The target is an HNH endonuclease protein from unclassified Caudoviricetes.

Target sequence: MVPIKLGRRTYLVDEWGNITKIRGTGLKSVHPDKDGYLKVTCMYLDEDGVYKTYNGFVHRIVYEAFHGEIPGDMTVDHIDNDKLNNHYSNLQLLTAVDNSNKSHAKHWTVTTPDGNQFEVWNLEKFCRDNKLHASHIKTGTYKGWKARRVDG

Starting nanobody, numbered sequentially along the chain: QVQLVESGGGLVQAGGSLRLSCAASGFLVSKYLMRWYRQAPGKEREWVAAITPETGMTYYADSVKGRFTISRDNAKNTVYLQMNSLKPEDTAVYYCNVDIAEDDSGTRNYWGQGTQVTVSA

Here is the predicted structure of the unmutated complex.
Amino acid sequence: MVPIKLGRRTYLVDEWGNITKIRGTGLKSVHPDKDGYLKVTCMYLDEDGVYKTYNGFVHRIVYEAFHGEIPGDMTVDHIDNDKLNNHYSNLQLLTAVDNSNKSHAKHWTVTTPDGNQFEVWNLEKFCRDNKLHASHIKTGTYKGWKARRVDG
Amino acid sequence: QVQLVESGGGLVQAGGSLRLSCAASGFLVSKYLMRWYRQAPGKEREWVAAITPETGMTYYADSVKGRFTISRDNAKNTVYLQMNSLKPEDTAVYYCNVDIAEDDSGTRNYWGQGTQVTVSA
Repeated sequence: MVPIKLGRRTYLVDEWGNITKIRGTGLKSVHPDKDGYLKVTCMYLDEDGVYKTYNGFVHRIVYEAFHGEIPGDMTVDHIDNDKLNNHYSNLQLLTAVDNSNKSHAKHWTVTTPDGNQFEVWNLEKFCRDNKLHASHIKTGTYKGWKARRVDG
Repeated sequence: QVQLVESGGGLVQAGGSLRLSCAASGFLVSKYLMRWYRQAPGKEREWVAAITPETGMTYYADSVKGRFTISRDNAKNTVYLQMNSLKPEDTAVYYCNVDIAEDDSGTRNYWGQGTQVTVSA
């Protein structure tokens, strides 16, 4: 459990993004936003004794707890693209441009010559890195490789 | 105004001990969450230990539990990391960190410049 500050109060977060109070029991409730990212809401009193609400993304909280602050021009990305998997080892920093390209790019299922499958969000980059031709594996099989668009 | 200065790093043989110090100015160490992080070459920075405001409860990463102890001296406004039974994998730059009030400056986290710890086999 790593102590973290949410608003003006200290909480504990584990490696999976479970958040608890320092004193007491029970997990803070989390809820997905419209895009599927888990959020937490915590109330606190400000310096003037006025109630305020902290709202934060669980994946960013986990990243900051385990790795330190996130630079202002970076986003926290789920390496496996599962927005519910907030384990700190599944989180990486991306620039806003790189993250936008990843989320807006067509997702591809790439099949290896051995029949193994995995997802690729930037097929052109994947093909350059592996000395393949995207145009050939999209429409057929090239040296045993094939790519199929995930969303249709 | 807010400043953290780490010291106490150095070269030590495996199994040895070091005590790191983090001298703070511009705020009281007893009032804020104080943390130690470390970063080895080619690795992401990782959390090591923390001490809570007021009550001074202590928390540790699993990799250092039982070997490291975080403490503070409020009179000297200083946080310590006692490192015992050091291993080569503890080799890193160690950073002190504080998360201060967000609503005045727009900056919450302050970091020291770090102190190098090198543990030889």

All structures and binding effects here are model predictions, and experiments might show something different.

The first design made the substitution Thr52→Asp in CDR2, where the threonine only grazed the target's Ile22. After this substitution, the binder was predicted to bind more loosely, and Thr52 stayed. The aspartate packed against Ile22, but the binder's Met57 lost its own contact with that residue. A carboxylate is costly to strip of water, which probably made it a poor neighbor for isoleucine.

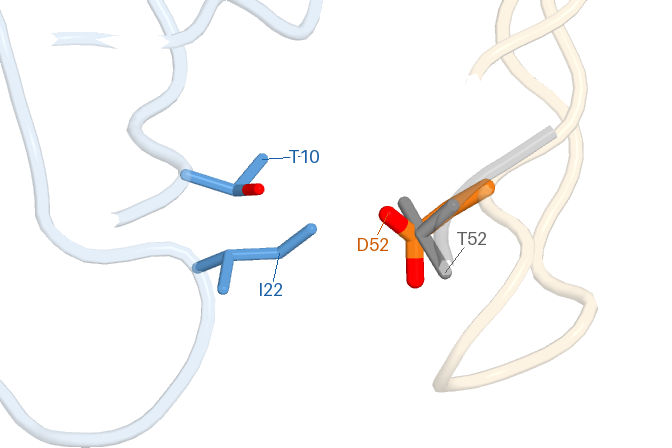
Thr52→Asp beside the target's Thr10 and Ile22, with the old side chain in gray, the new one in orange and target residues in blue. Dashes in these pictures mark polar contacts in a single prediction; some don't hold up in repeat predictions, and the text doesn't count them.

Thr55→Val changed another CDR2 threonine, this one in slight contact with the target's Arg23. Predicted binding was better than that of the baseline, and Val55 was carried forward. Valine, which has a methyl in place of threonine's hydroxyl, touched Arg23 just as lightly. In CDR3, however, the binder's Glu102 gained a salt bridge with the target's Arg8. The benefit may have been indirect, since the local contacts did not explain it.

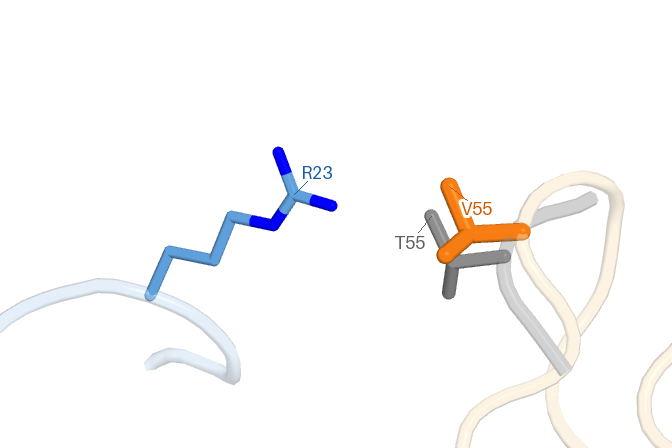
Thr55→Val with the target's Arg23.

Next came Ser105→Gly, at a CDR3 position with no consistent target contact. With this substitution, computed binding went down sharply, so the serine was retained. The variant could not be placed on the target with confidence. Glycine allows a backbone more conformations and might have loosened the loop, but no lost side-chain contact accounted for the result.

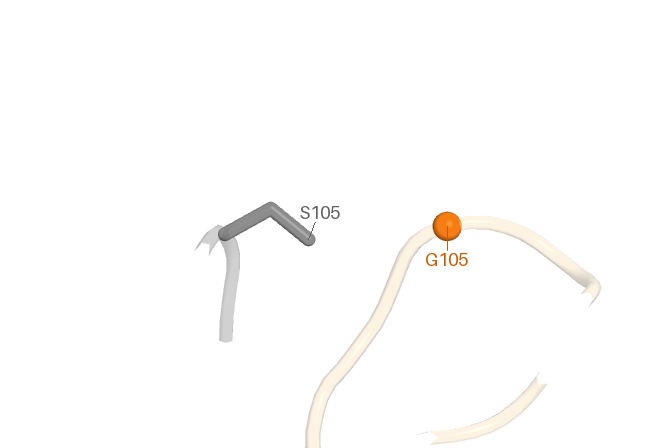
Ser105→Gly, with the variant laid onto the earlier design's pose and no target residue near enough to be drawn.

Asp99→Leu replaced a CDR3 aspartate that rested against the target's Lys5 and lay near the like-charged Glu64. The substitution greatly weakened predicted binding and was discarded. Again, no reliable binding arrangement emerged. Leucine removed a possible repulsion from Glu64, but it also removed the negative charge beside Lys5, with which Asp99 had formed a salt bridge in the starting model. That attraction may have mattered more.

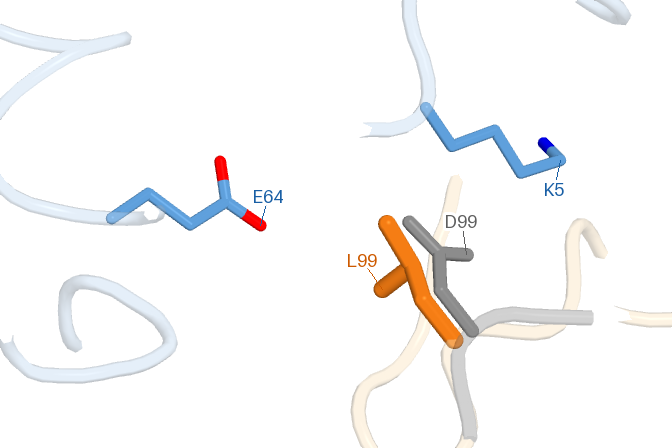
Asp99→Leu with the target's Lys5 and Glu64, the variant laid onto the earlier design's pose.

Thr52→Tyr put an aromatic ring where the threonine, in the current baseline, packed against the target's Ile22. The resulting complex was expected to be far less stable, and the baseline stood. Its binding geometry was too uncertain for new contacts to be assigned. The ring was plausibly too bulky for the space available.

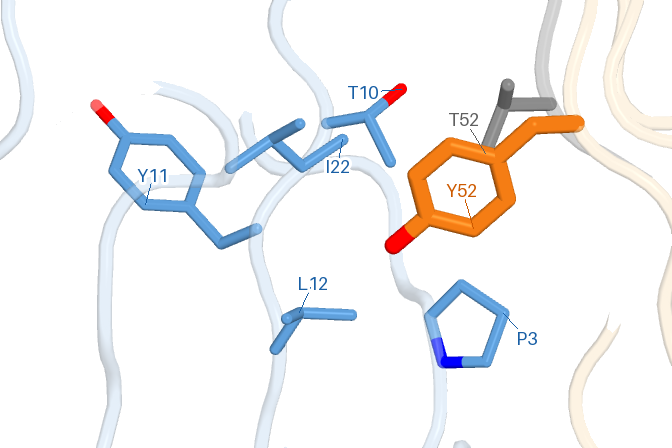
Thr52→Tyr with the target's Pro3, Thr10, Tyr11, Leu12 and Ile22.

Pro53→Glu altered a CDR2 proline that just brushed the target's Thr10. After this substitution, the binder was predicted to bind more tightly, and the design became the baseline, now carrying Thr55→Val/Pro53→Glu. The glutamate formed a salt bridge with the target's Lys5 and a hydrogen bond with Thr10, neither of which proline's side chain can make. These apparently outweighed the loss of a hydrogen bond between the backbone of the binder's Ala101 and Lys5.

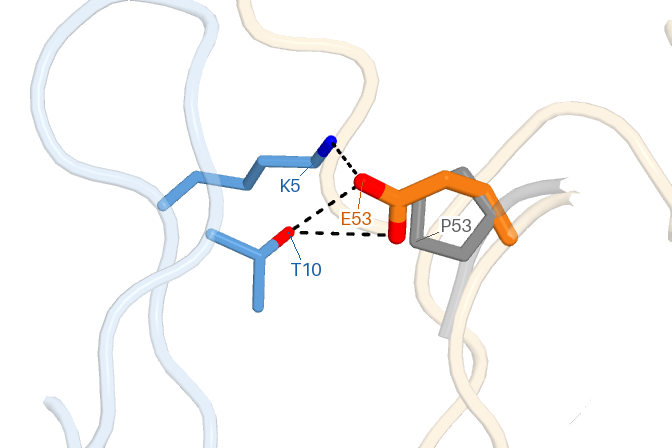
Pro53→Glu with the target's Lys5 and Thr10.

Thr52→Leu returned to the CDR2 threonine, which now touched the target's Ile22 only lightly. Modelled binding was on par with that of the baseline, and the substitution was not adopted. Leucine packed against both Pro3 and Ile22 of the target. A medium-sized aliphatic side chain seemed to suit these nonpolar neighbors, although the added contact brought no clear advantage.

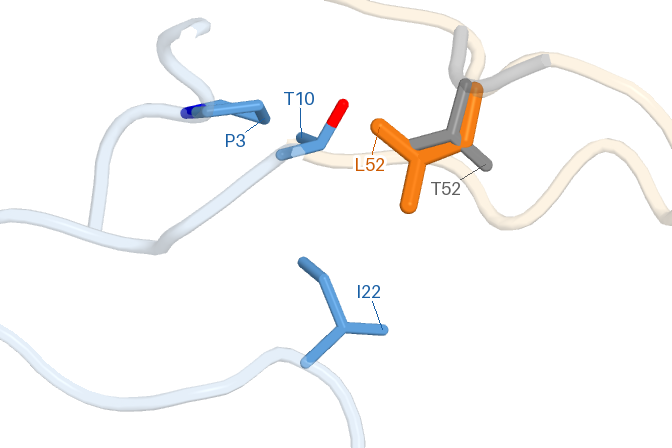
Thr52→Leu with the target's Pro3, Thr10 and Ile22.

Ala50→Phe enlarged a CDR2 residue whose methyl group sat against the target's Pro3. Predicted binding fell steeply, so Ala50 remained. The phenylalanine reached the target's Val2 as well as Pro3, and the binder's Trp111 gained packing against the target's Glu69, but the framework residue Trp47 lost its contact with Pro3. The ring probably crowded a closely fitted patch and shifted how the two proteins met.

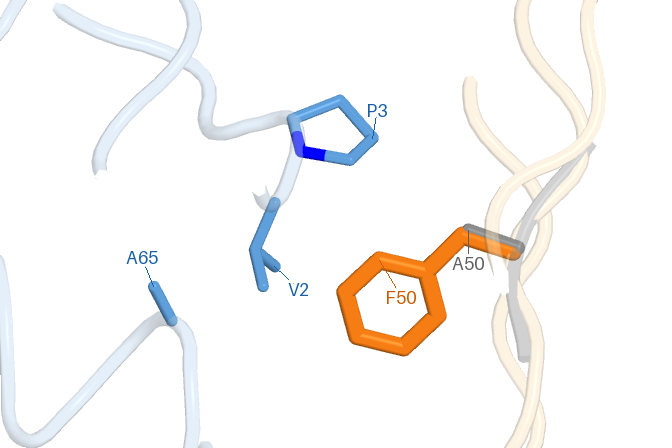
Ala50→Phe with the target's Val2, Pro3 and Ala65, the old binder laid onto the new pose.

Glu53→Tyr exchanged the CDR2 glutamate that paired with the target's Lys5 and hydrogen-bonded to Thr10. This substitution weakened computed binding by a wide margin, and Glu53 was kept. Tyrosine made neither interaction and merely skimmed Thr10. Both uncharged residues seen here, proline and tyrosine, fared worse than glutamate, suggesting that the position benefited from a carboxylate able to reach the lysine.

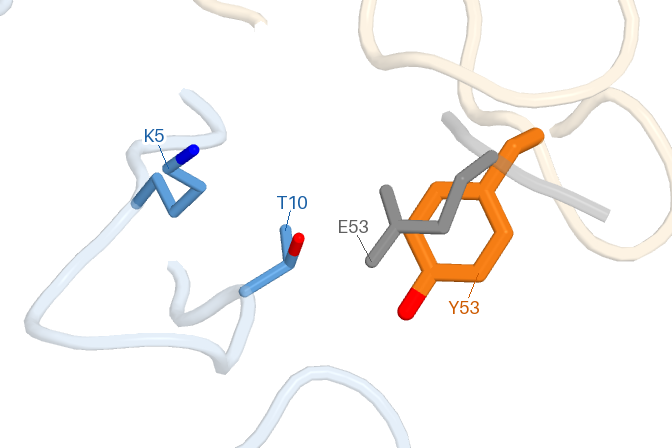
Glu53→Tyr with the target's Lys5 and Thr10.

Ala101→Gly removed a methyl group from a CDR3 residue in marginal contact with the target's Lys5, Gly7 and Arg8. The complex was expected to be about as stable as before, and the baseline was unchanged. Glycine had no persistent contact with the target, so the alanine's light touches had probably contributed little.

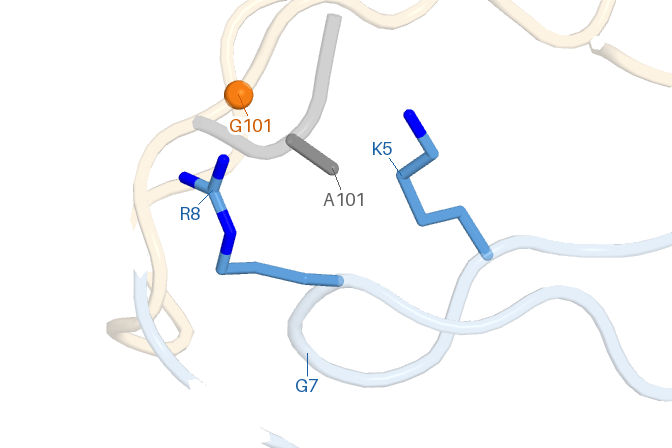
Ala101→Gly with the target's Lys5, Gly7 and Arg8.

Thr52→Ser shortened the CDR2 threonine lying at the edge of contact with the target's Ile22. After this substitution, the binder was predicted to bind more loosely, and threonine was retained. Serine still grazed Ile22, so the contacts offered no direct explanation. Taken together, the variants at position 52 suggested a preference for some nonpolar bulk of moderate size: threonine and leucine supplied it, serine and aspartate were too polar, and tyrosine was too large.

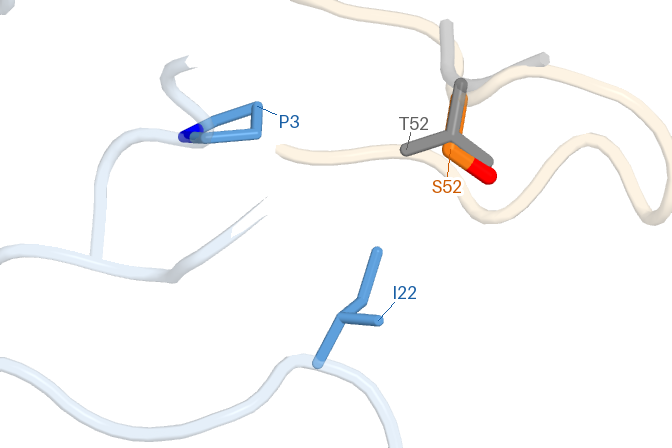
Thr52→Ser with the target's Pro3 and Ile22.

Tyr59→Met replaced a CDR2 ring that lay against the target's Pro3 and Leu12. Predicted binding was worse than that of the baseline, so the tyrosine stayed. Methionine reached the same residues, but its flexible chain may have covered them less well than a flat, rigid ring. Aromatic side chains often stack favorably on proline.

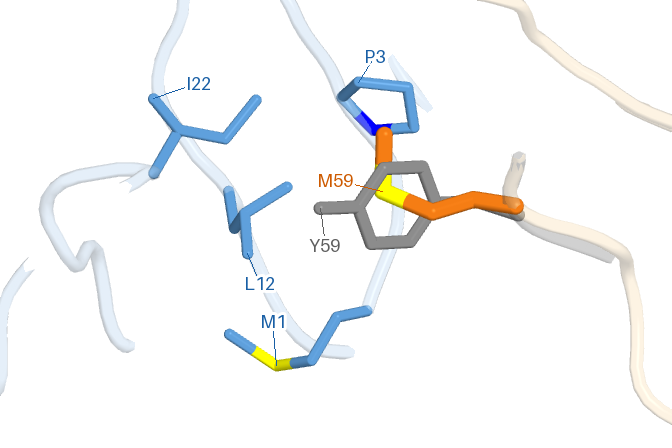
Tyr59→Met with the target's Met1, Pro3, Leu12 and Ile22.

Leu33→Phe changed the CDR1 leucine that packed against the target's Pro3 and Ile4. Computed binding dropped markedly, and Leu33 was kept. Phenylalanine preserved those contacts and added the target's Thr10, but the binder's Glu53 lost its hydrogen bond to Thr10 and Trp47 came away from Pro3. The binder's Asp62 also ended up near the target's like-charged Glu15. As at position 50, a larger side chain appeared to gain contact at its neighbors' expense.

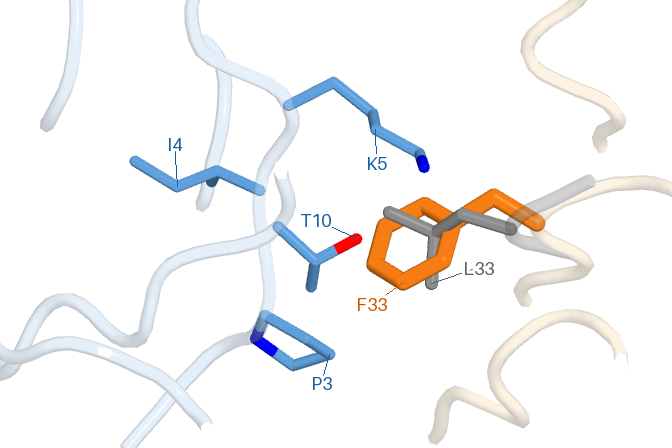
Leu33→Phe with the target's Pro3, Ile4, Lys5 and Thr10.

Tyr59→Leu put a branched aliphatic side chain in place of the CDR2 tyrosine spanning the target's Pro3 and Leu12. The substitution weakened predicted binding and was set aside. Leucine held on to Pro3 but no longer reached Leu12. Since methionine had touched both and also fallen short, the tyrosine's broad ring probably mattered beyond reach or hydrophobicity alone.

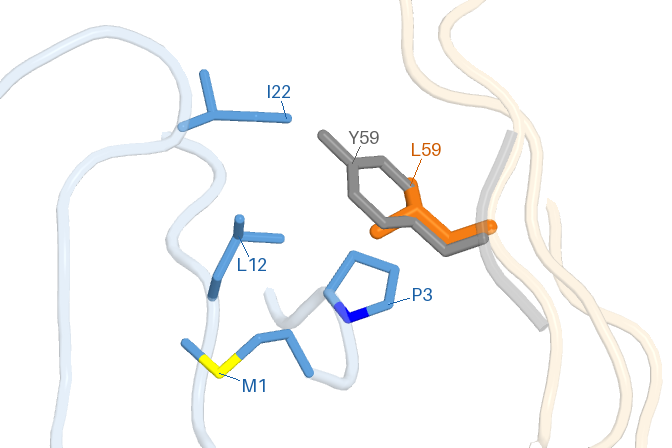
Tyr59→Leu with the target's Met1, Pro3, Leu12 and Ile22.

Asn109→Arg introduced a positive charge in CDR3, where the asparagine rested against the target's Glu69. The complex was expected to be roughly as stable as before, so Asn109 remained. Arginine formed a salt bridge with the target's Glu64 and a hydrogen bond to the backbone of Gly68. Elsewhere, the binder's Arg35 gained a hydrogen bond to the backbone of the target's Pro3, and Ala101 packed against the target's Arg8. The cost of desolvating and ordering a long, charged side chain may have offset these gains.

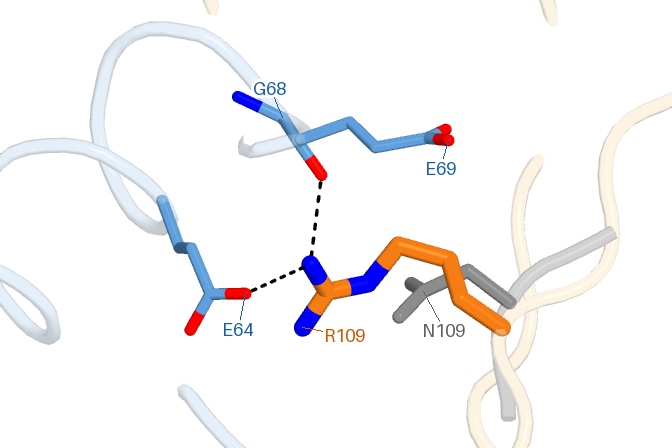
Asn109→Arg with the target's Glu64, Gly68 and Glu69.

The best design overall carried Thr55→Val/Pro53→Glu. It was predicted to bind better than the starting nanobody, with an interface modelled at moderate confidence.

Final sequence: QVQLVESGGGLVQAGGSLRLSCAASGFLVSKYLMRWYRQAPGKEREWVAAITEEVGMTYYADSVKGRFTISRDNAKNTVYLQMNSLKPEDTAVYYCNVDIAEDDSGTRNYWGQGTQVTVSA

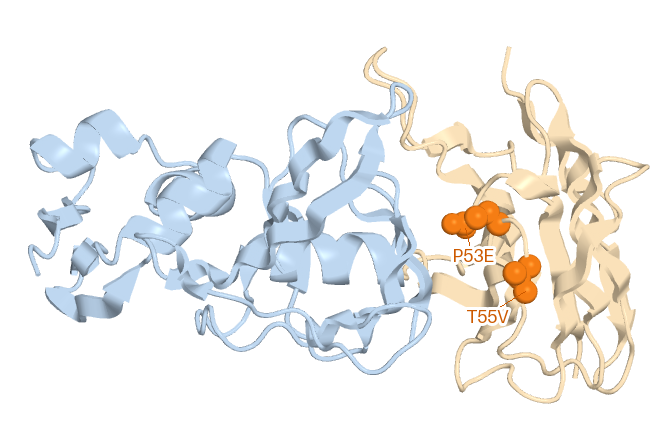
The whole final complex, with the target in pale blue, the binder in pale orange and the side chains that differ from the start as orange spheres.

On this target, the predictions favored a close nonpolar fit around Pro3 and its neighbors Val2, Ile4, Leu12 and Ile22. The binder covered that patch with Leu33, Trp47, Ala50, Met57 and Tyr59, doing best with leucine at 33, a small residue at 50, an aromatic ring at 59 and threonine or leucine at 52. They also favored acidic side chains facing the target's basic residues: Glu53 and Asp99 at Lys5, with Glu53 also bonding to Thr10. Valine was preferred at 55, and its arrival accompanied the pairing of Glu102 with the target's Arg8.

The framework residues Tyr37, Glu44, Arg45, Trp47 and Trp111 held the target's stretch from Tyr63 to Glu69 through packing and hydrogen bonds, many involving backbone, although their importance was never tested by substitution. Glycine at binder position 101 and arginine at 109 were tolerated without clear benefit.

The predictions argued against phenylalanine at binder positions 33 and 50, tyrosine, aspartate or serine at 52, and glycine at 105. They also disfavored giving up the ring at 59 or the negative charge at 53 or 99. Added contacts were not enough to improve predicted binding, especially when they came with the loss of existing ones.